Researcher: The target is a MarR family DNA-binding transcriptional regulator from Thermodesulfobacteriota.

Target sequence: MEKLTENLQEPTLGQLLAQVSRLIGRHRQLKLASIGLHHAQGMILSLLCRNDGMSQMELGHALHIRPPTATNTLQRMERDGWIMRQRDPADHRLVRVYLSDKAKDFHEEIRLSFHELDQELNSILDAQERETLRACLEKVNDYLTATVVKHVVDEEIR

Starting minibinder: MSREELKAALEKTFENYVAVKSAKNASGYEGDPGGGWAIAELHAQLRTILDEMAKEFPDDPKMQKLIKELKEALDNGDSFKVLFRIHDKIQQ

Folding the sequences together gives this model.
């Protein structure tokens, strides 16, 4: 029994980062549910708050949602009065998606639900810890981004 | 923001978009809120930067053409390989 507990491994830094990322995502999902929105619905509203009139294909692509799922989600949101869909008059292949007045009135509640985690993190980390963590995360992000972009470039050229 | 800073911001944001999307495609993404959030945020940032660049470079036909092509690719949901090829022309 003692030897089993002595052999337990701490997660690697990479494993810890992956776990924290998943928990942050789960935390946001629970907050959306607490205000009556499914995850995909909240993400769609958040995107439209920043860029109203995105095409249905653009929304599906950005969220990595398969076309039938995106269509069903948007049809339900339109039925519930969150969005409006219109064919683009300049390109009838495009369906543009717009916030309804209901969604615009609810905008601040949606925005605050996404920022609550950041406020919680500010309460558990002091200013120095937050600056250090940000700097470290930015260094890892820059390194991994450069690595992935290089591989994509190499594949595209070859 | 200066024109140089806007070009740098576009370049960095687009590279981040490509990197996150490539990783998400490999993971078989569905129901992963963290991955979807990253793409959604970078997509919105990319579109905002393109709008700002269109205003800042009104007399640059190459830049206006590139901005238009990137916006059209986003509107049509084209693959990130198409978006990357267009972005790669910015390096030239």
């Amino acid at each position: 029994m003692e030897k089993l507990t002595e052999n337990l491994q701490e997660p690697t830094l990479g494993q810890l980062l992956a776990q924290v990322s998943r928990l942050i995502g789960r935390h946001r999902q629970l907050k959306l549910a607490s205000i009556g929105l499914h995850h995909a619905q909240g993400m769609i509203l958040s995107l439209l708050c920043r860029n109203d009139g995105m095409s249905q294909m653009e929304l599906g692509h950005a969220l990595h949602i398969r076309p039938p799922t995106a269509t069903n989600t948007l049809q339900r949101m339109e039925r519930d009065g969150w969005i409006m869909r219109q064919r683009d008059p300049a390109d009838h292949r495009l369906v543009r998606v717009y916030l309804s007045d209901k969604a615009k009135d609810f905008h601040e509640e949606i925005r605050l639900s996404f920022h609550e985690l950041d406020q919680e993190l500010n309460s558990i980390l002091d200013a120095q810890e937050r600056e250090t963590l940000r700097a470290c995360l930015e260094k890892v992000n820059d390194y991994l981004t450069a690595t992935v972009v290089k591989h994509v470039v190499d594949e595209e050229i070859r | 923001m200066s024109r140089e800073e806007l070009k740098a911001a576009l370049e960095k944001t687009f590279e981040n978009y490509v990197a996150v999307k490539s990783a998400k495609n490999a993971s078989g993404y569905e129901g992963d809120p963290g991955g979807g959030w990253a793409i959604a945020e970078l997509h919105a940032q990319l579109r905002t930067i393109l709008d700002e660049m269109a205003k800042e470079f009104p007399d640059d036909p190459k830049m206006q053409k590139l901005i238009k092509e990137l916006k059209e690719a986003l509107d049509n949901g084209d693959s990130f390989k198409v978006l990357f090829r267009i972005h790669d022309k910015i390096q030239q």

Modeller: All structures and outcomes here are computed predictions, with no affinity measured.

Researcher: What does Asp75→Ala do to the binder?

Modeller: Predicted affinity is far lower. Asp75, on helix 3, makes a salt bridge with target Arg96 and a backbone hydrogen bond with Ser55, despite lying near the target's acidic Glu58. With alanine, the binder has no reliable placement, so the salt bridge may matter in this starting arrangement.

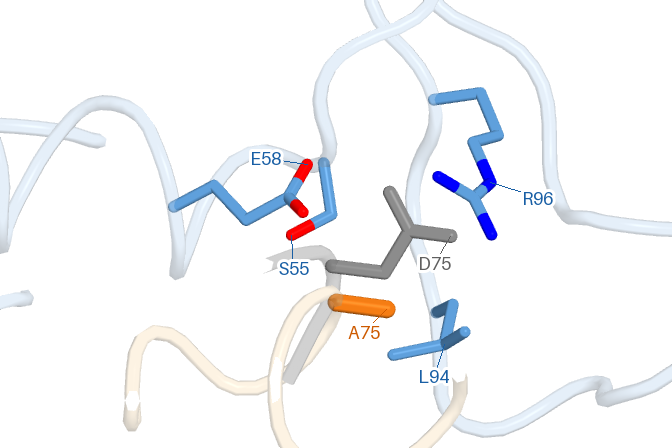
Asp75→Ala near target Ser55, Glu58 and Arg96, with the old side chain gray, the new one orange and target residues blue. Throughout, dashed lines are the polar contacts of just the one model drawn; the description keeps to bonds found in a majority of the models.

Researcher: And Val18→Phe + Pro33→His + Arg47→Lys + Asp75→Arg?

Modeller: The modelled interaction gets much weaker, and its geometry is uncertain. Originally, binder Val18 meets target Val152, Pro33 meets target Gly25 and His39, and Arg47 pairs with target Glu58. Arginine at 75 could repel target Arg96, but no single mutation can be blamed.

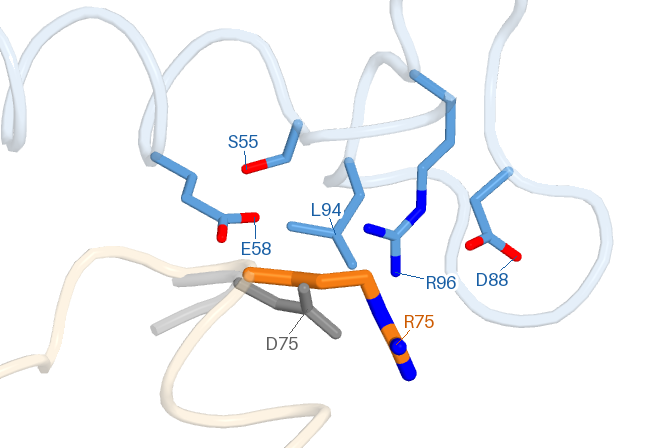
Asp75→Arg, overlaid on the starting pose, near target Glu58 and Arg96.

Researcher: What about Lys12→Asn + Gly36→Tyr + His43→Arg + Arg85→Tyr?

Modeller: These are expected to reduce affinity greatly. On binder helix 2, His43 rests against target Glu58, and Gly36 grazes target Met43 and Ala62. Tyrosine might crowd that space, although no dependable structure emerges to show it.

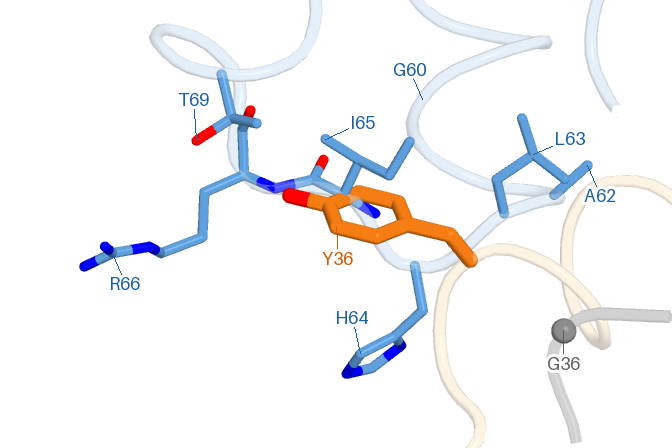
Gly36→Tyr, overlaid on the starting pose, near target Ala62, Leu63 and His64.

Researcher: How does Ile39→His fare?

Modeller: Predicted affinity falls sharply, and the docking is unresolved. Ile39, on helix 2, lies against target Ala62. In this background, a more polar ring may be a poor substitute for that hydrophobic contact.

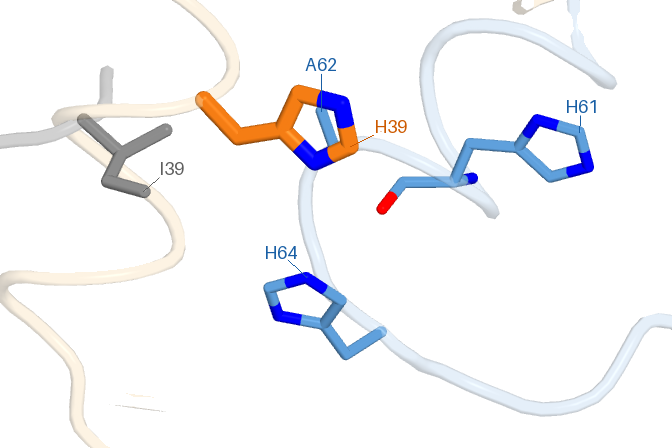
Ile39→His beside target His61, Ala62 and His64.

Researcher: And Gly36→Arg + Glu41→Arg + Asp75→Asn + Asp78→Ser?

Modeller: The modelled interaction is far weaker, with no clear binding position. The binder loses the acids that pair with target Arg50 and Arg96, Glu41 and Asp75 respectively. Adding positive charge opposite those arginines plausibly compounds the loss.

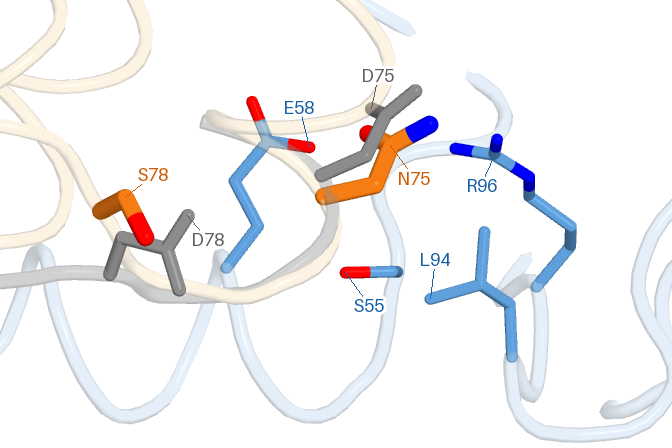
Asp75→Asn + Asp78→Ser, overlaid on the starting pose, with target Ser55, Glu58 and Arg96.

Researcher: What happens with Lys21→Arg + Glu30→Lys + Glu41→Arg + Arg85→Met?

Modeller: Predicted affinity is much lower, and the new contacts cannot be trusted. Binder Lys21 originally hydrogen-bonds to target His61, while Glu30 and Arg85 have no steady partners. Reversing the charge opposite target Arg50 is again a suspect.

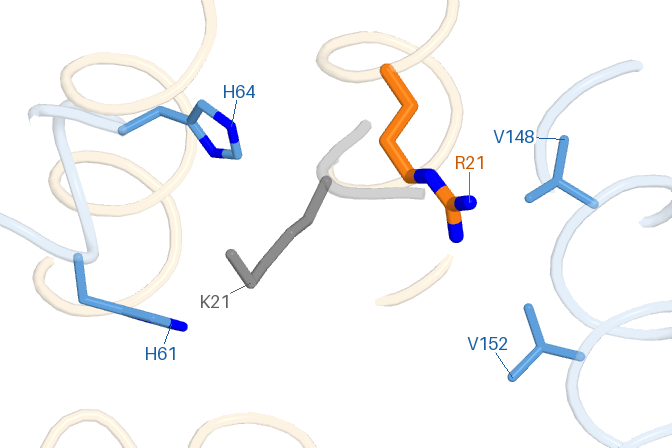
Lys21→Arg, overlaid on the starting pose, near target His61 and His64.

Researcher: What about Lys24→Leu?

Modeller: It is expected to enhance affinity greatly, and this variant becomes the current lead. Both side chains, on helix 1, lean against target His64, but leucine may suit the ring better by offering an uncharged, hydrophobic surface. Elsewhere, binder Asn76 gains a backbone hydrogen bond to target His61, and binder Phe80 and Phe84 reach target Ile157. Binder Asp75 loses its bonds to target Ser55 and Arg96.

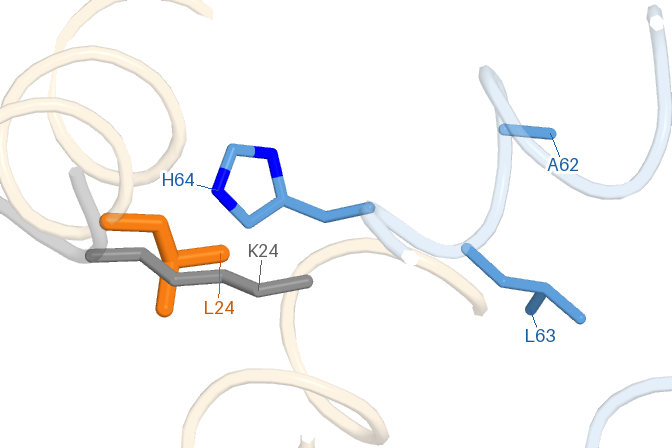
Lys24→Leu beside target Ala62, Leu63 and His64.

Researcher: And Glu30→Leu + Trp37→Gln on that lead?

Modeller: The modelled interaction weakens drastically, leaving no credible placement. The binder's loop residue Glu30 only brushes target Arg66, whereas Trp37, on helix 2, nestles among target residues including Arg28, His39, Met43 and Phe114. Losing that broad aromatic surface is the likelier cause, though it is not isolated.

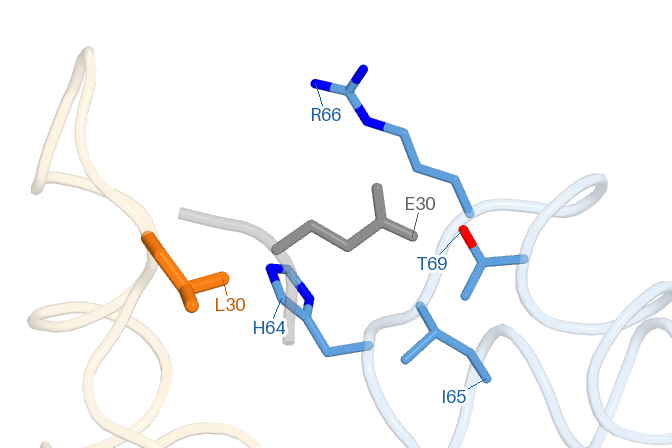
Glu30→Leu, overlaid on the lead's pose, near target Ile65, Arg66 and Thr69.

Researcher: How about Ala19→Leu + Ala40→Gly + Glu41→Lys + Phe84→Trp?

Modeller: Predicted affinity drops steeply, and the arrangement is uncertain. Binder Ala19 fits against target Thr145 and Val148, and Phe84 against target Val153 and Ile157, so larger residues might crowd both sites. Glycine could loosen helix 2, and lysine removes the acid facing target Arg50. Any of these could contribute.

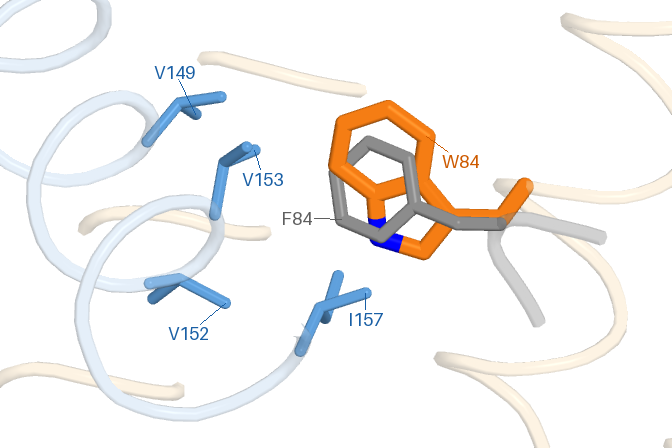
Phe84→Trp, overlaid on the lead's pose, near target Val153 and Ile157.

Researcher: What does Asn25→Asp do?

Modeller: Predicted affinity is about the same, so the current lead stays. Either residue, on helix 1, only skims target His64. Binder Lys21 loses its bond to the target His61 backbone, and Phe80 its contact with target Ile157, without evident cost.

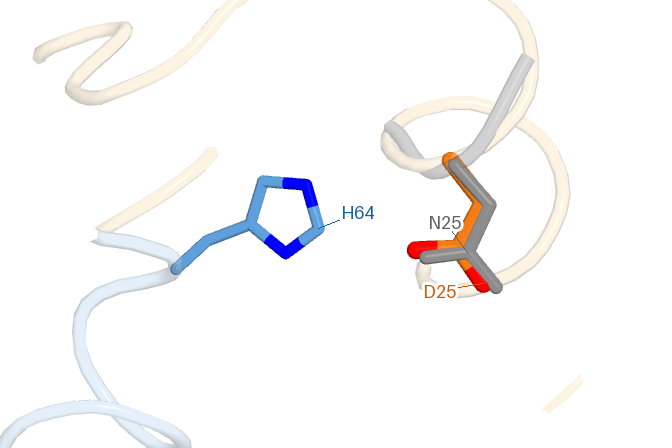
Asn25→Asp beside target His64.

Researcher: And Asn25→Thr?

Modeller: The modelled interaction is essentially unchanged, and Asn25 is kept. Threonine also makes only marginal contact with target His64, which may explain the tolerance for different small polar residues.

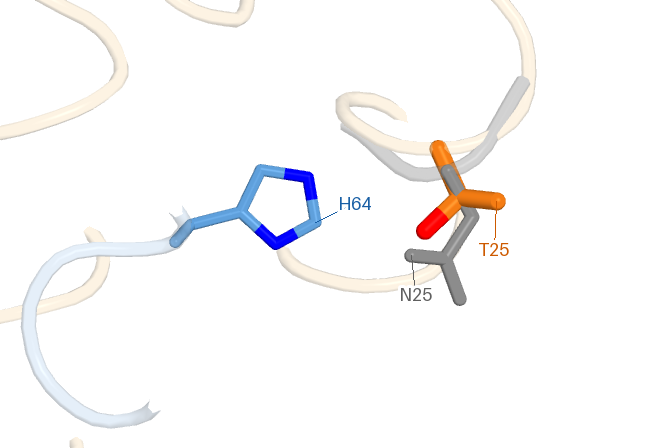
Asn25→Thr beside target His64.

Researcher: What about Lys21→Ile?

Modeller: This is expected to reduce affinity. In the current lead, Lys21 reaches from helix 1 to hydrogen-bond with target His64 and the His61 backbone. Isoleucine, shorter and nonpolar, finds no steady partner, and binder Val18 loses contact with target Val149. Reach and hydrogen bonding probably both help here.

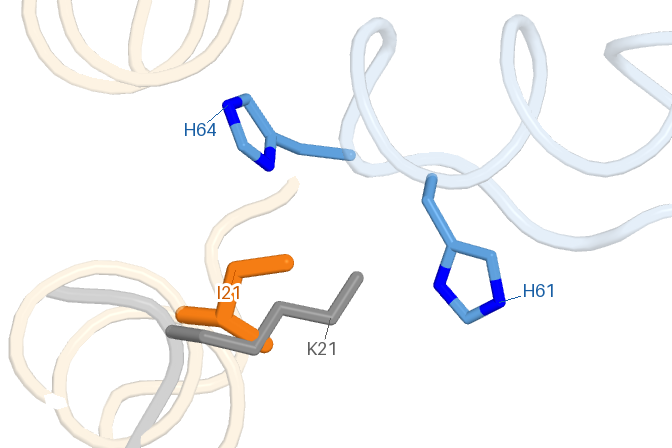
Lys21→Ile near target His61 and His64.

Researcher: How does Ile39→His + Asp75→Ala fare?

Modeller: Predicted affinity is higher, and both mutations join the current lead. Where Ile39 touches target Leu63, histidine hydrogen-bonds to the target Ala62 backbone and lies against Ala62 and His64. Ala75 keeps contact with target Glu58 without the opposing negative charges. Binder Asn25 gains a hydrogen bond to target His64 and Arg47 settles against target Glu58, while Lys21 loses its bond to target His61.

Each mutation alone sharply lowers the starting design's predicted affinity. After Lys24→Leu, however, Asp75 has no salt bridge left to lose and position 39 sits differently. That may explain the reversal, though the pair could also depend on each other.

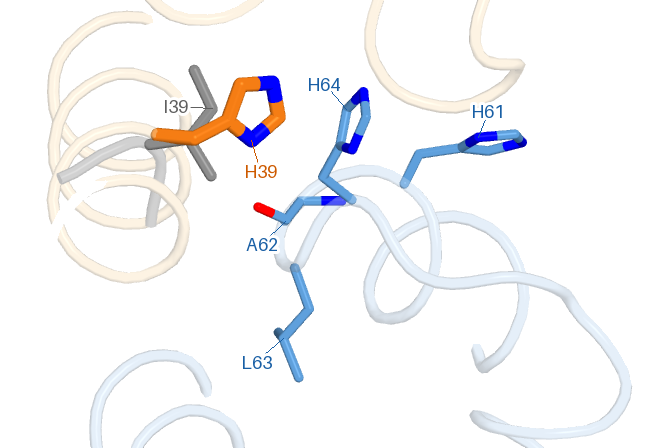
Ile39→His among target Ala62, Leu63 and His64.

Researcher: And Glu15→Leu + Tyr29→Gly + Gly36→Gln + Asp78→Ala?

Modeller: The modelled interaction gets stronger, and all four are carried forward. Leu15, on helix 1, keeps glutamate's contact with target Val149 but is a better hydrophobic match. Gln36 rests on target Met43, which glycine scarcely reaches. In the binder's loops, Gly29 gains a faint contact with target His64, and position 78 still has no steady partner. Leu15 and Gln36 are plausible contributors, but neither is isolated.

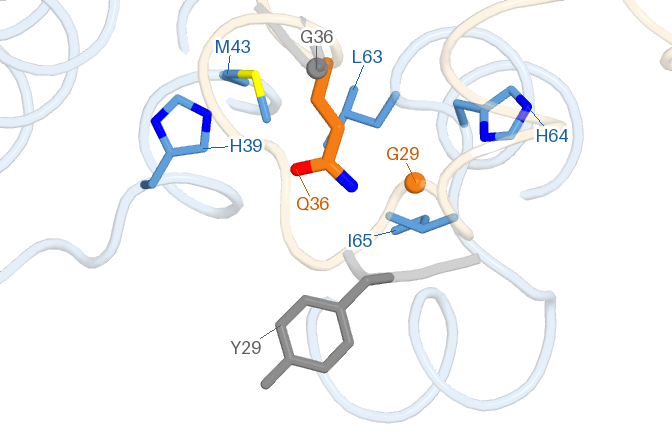
Gly36→Gln + Tyr29→Gly with target His39, Met43 and His64.

Researcher: What about Pro33→Leu + Asn76→Gln?

Modeller: Predicted affinity hardly moves, so neither is kept. Leu33, on helix 2, adds contacts with target Gly25 and Gln29 but loses the backbone hydrogen bond to target His39. Gln76, on helix 3, retains the backbone bond to target His61 and also touches target Met57. The gains and loss may cancel.

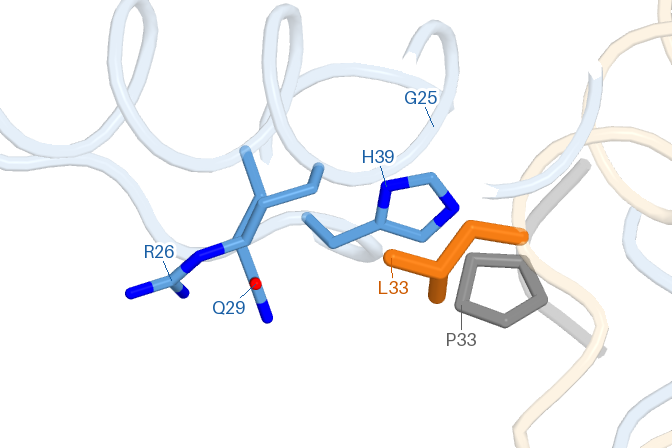
Pro33→Leu near target Gly25, Gln29 and His39.

Researcher: Which design is best overall?

Modeller: The one carrying Glu15→Leu + Lys24→Leu + Tyr29→Gly + Gly36→Gln + Ile39→His + Asp75→Ala + Asp78→Ala. Its predicted affinity is far higher than the starting design's, and its interface is modelled with confidence.

Final sequence: MSREELKAALEKTFLNYVAVKSALNASGGEGDPGGQWAHAELHAQLRTILDEMAKEFPDDPKMQKLIKELKEALANGASFKVLFRIHDKIQQ

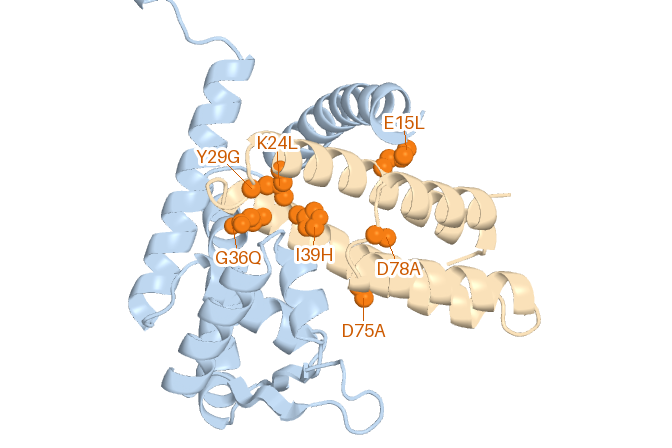
The final complex, with the target pale blue, the binder pale orange and side chains that differ from the start as orange spheres.

Researcher: What does this target want from a binder?

Modeller: The predictions favor hydrophobic side chains along the target helix from Thr145 to Ile157, supplied by binder Leu15, Val18, Ala19, Phe80 and Phe84. Around target His64, they favor leucine at binder position 24, the clearest single gain, with hydrogen-bonding neighbors such as His39 once that leucine is present. Binder helix 2 offers aromatic Trp37 and flexible Gln36 to target Met43, acidic Glu41 to target Arg50, and basic Arg47 to target Glu58. Small, neutral Ala75 appears to suit the binder once the bridge to target Arg96 is gone.

They argue against isoleucine at binder position 21 and, less directly because other mutations come along, against positive charge at 41 or losing tryptophan at 37. Mutations at 39 and 75 need judging in context, since their predicted effect changes with the rest of the binder.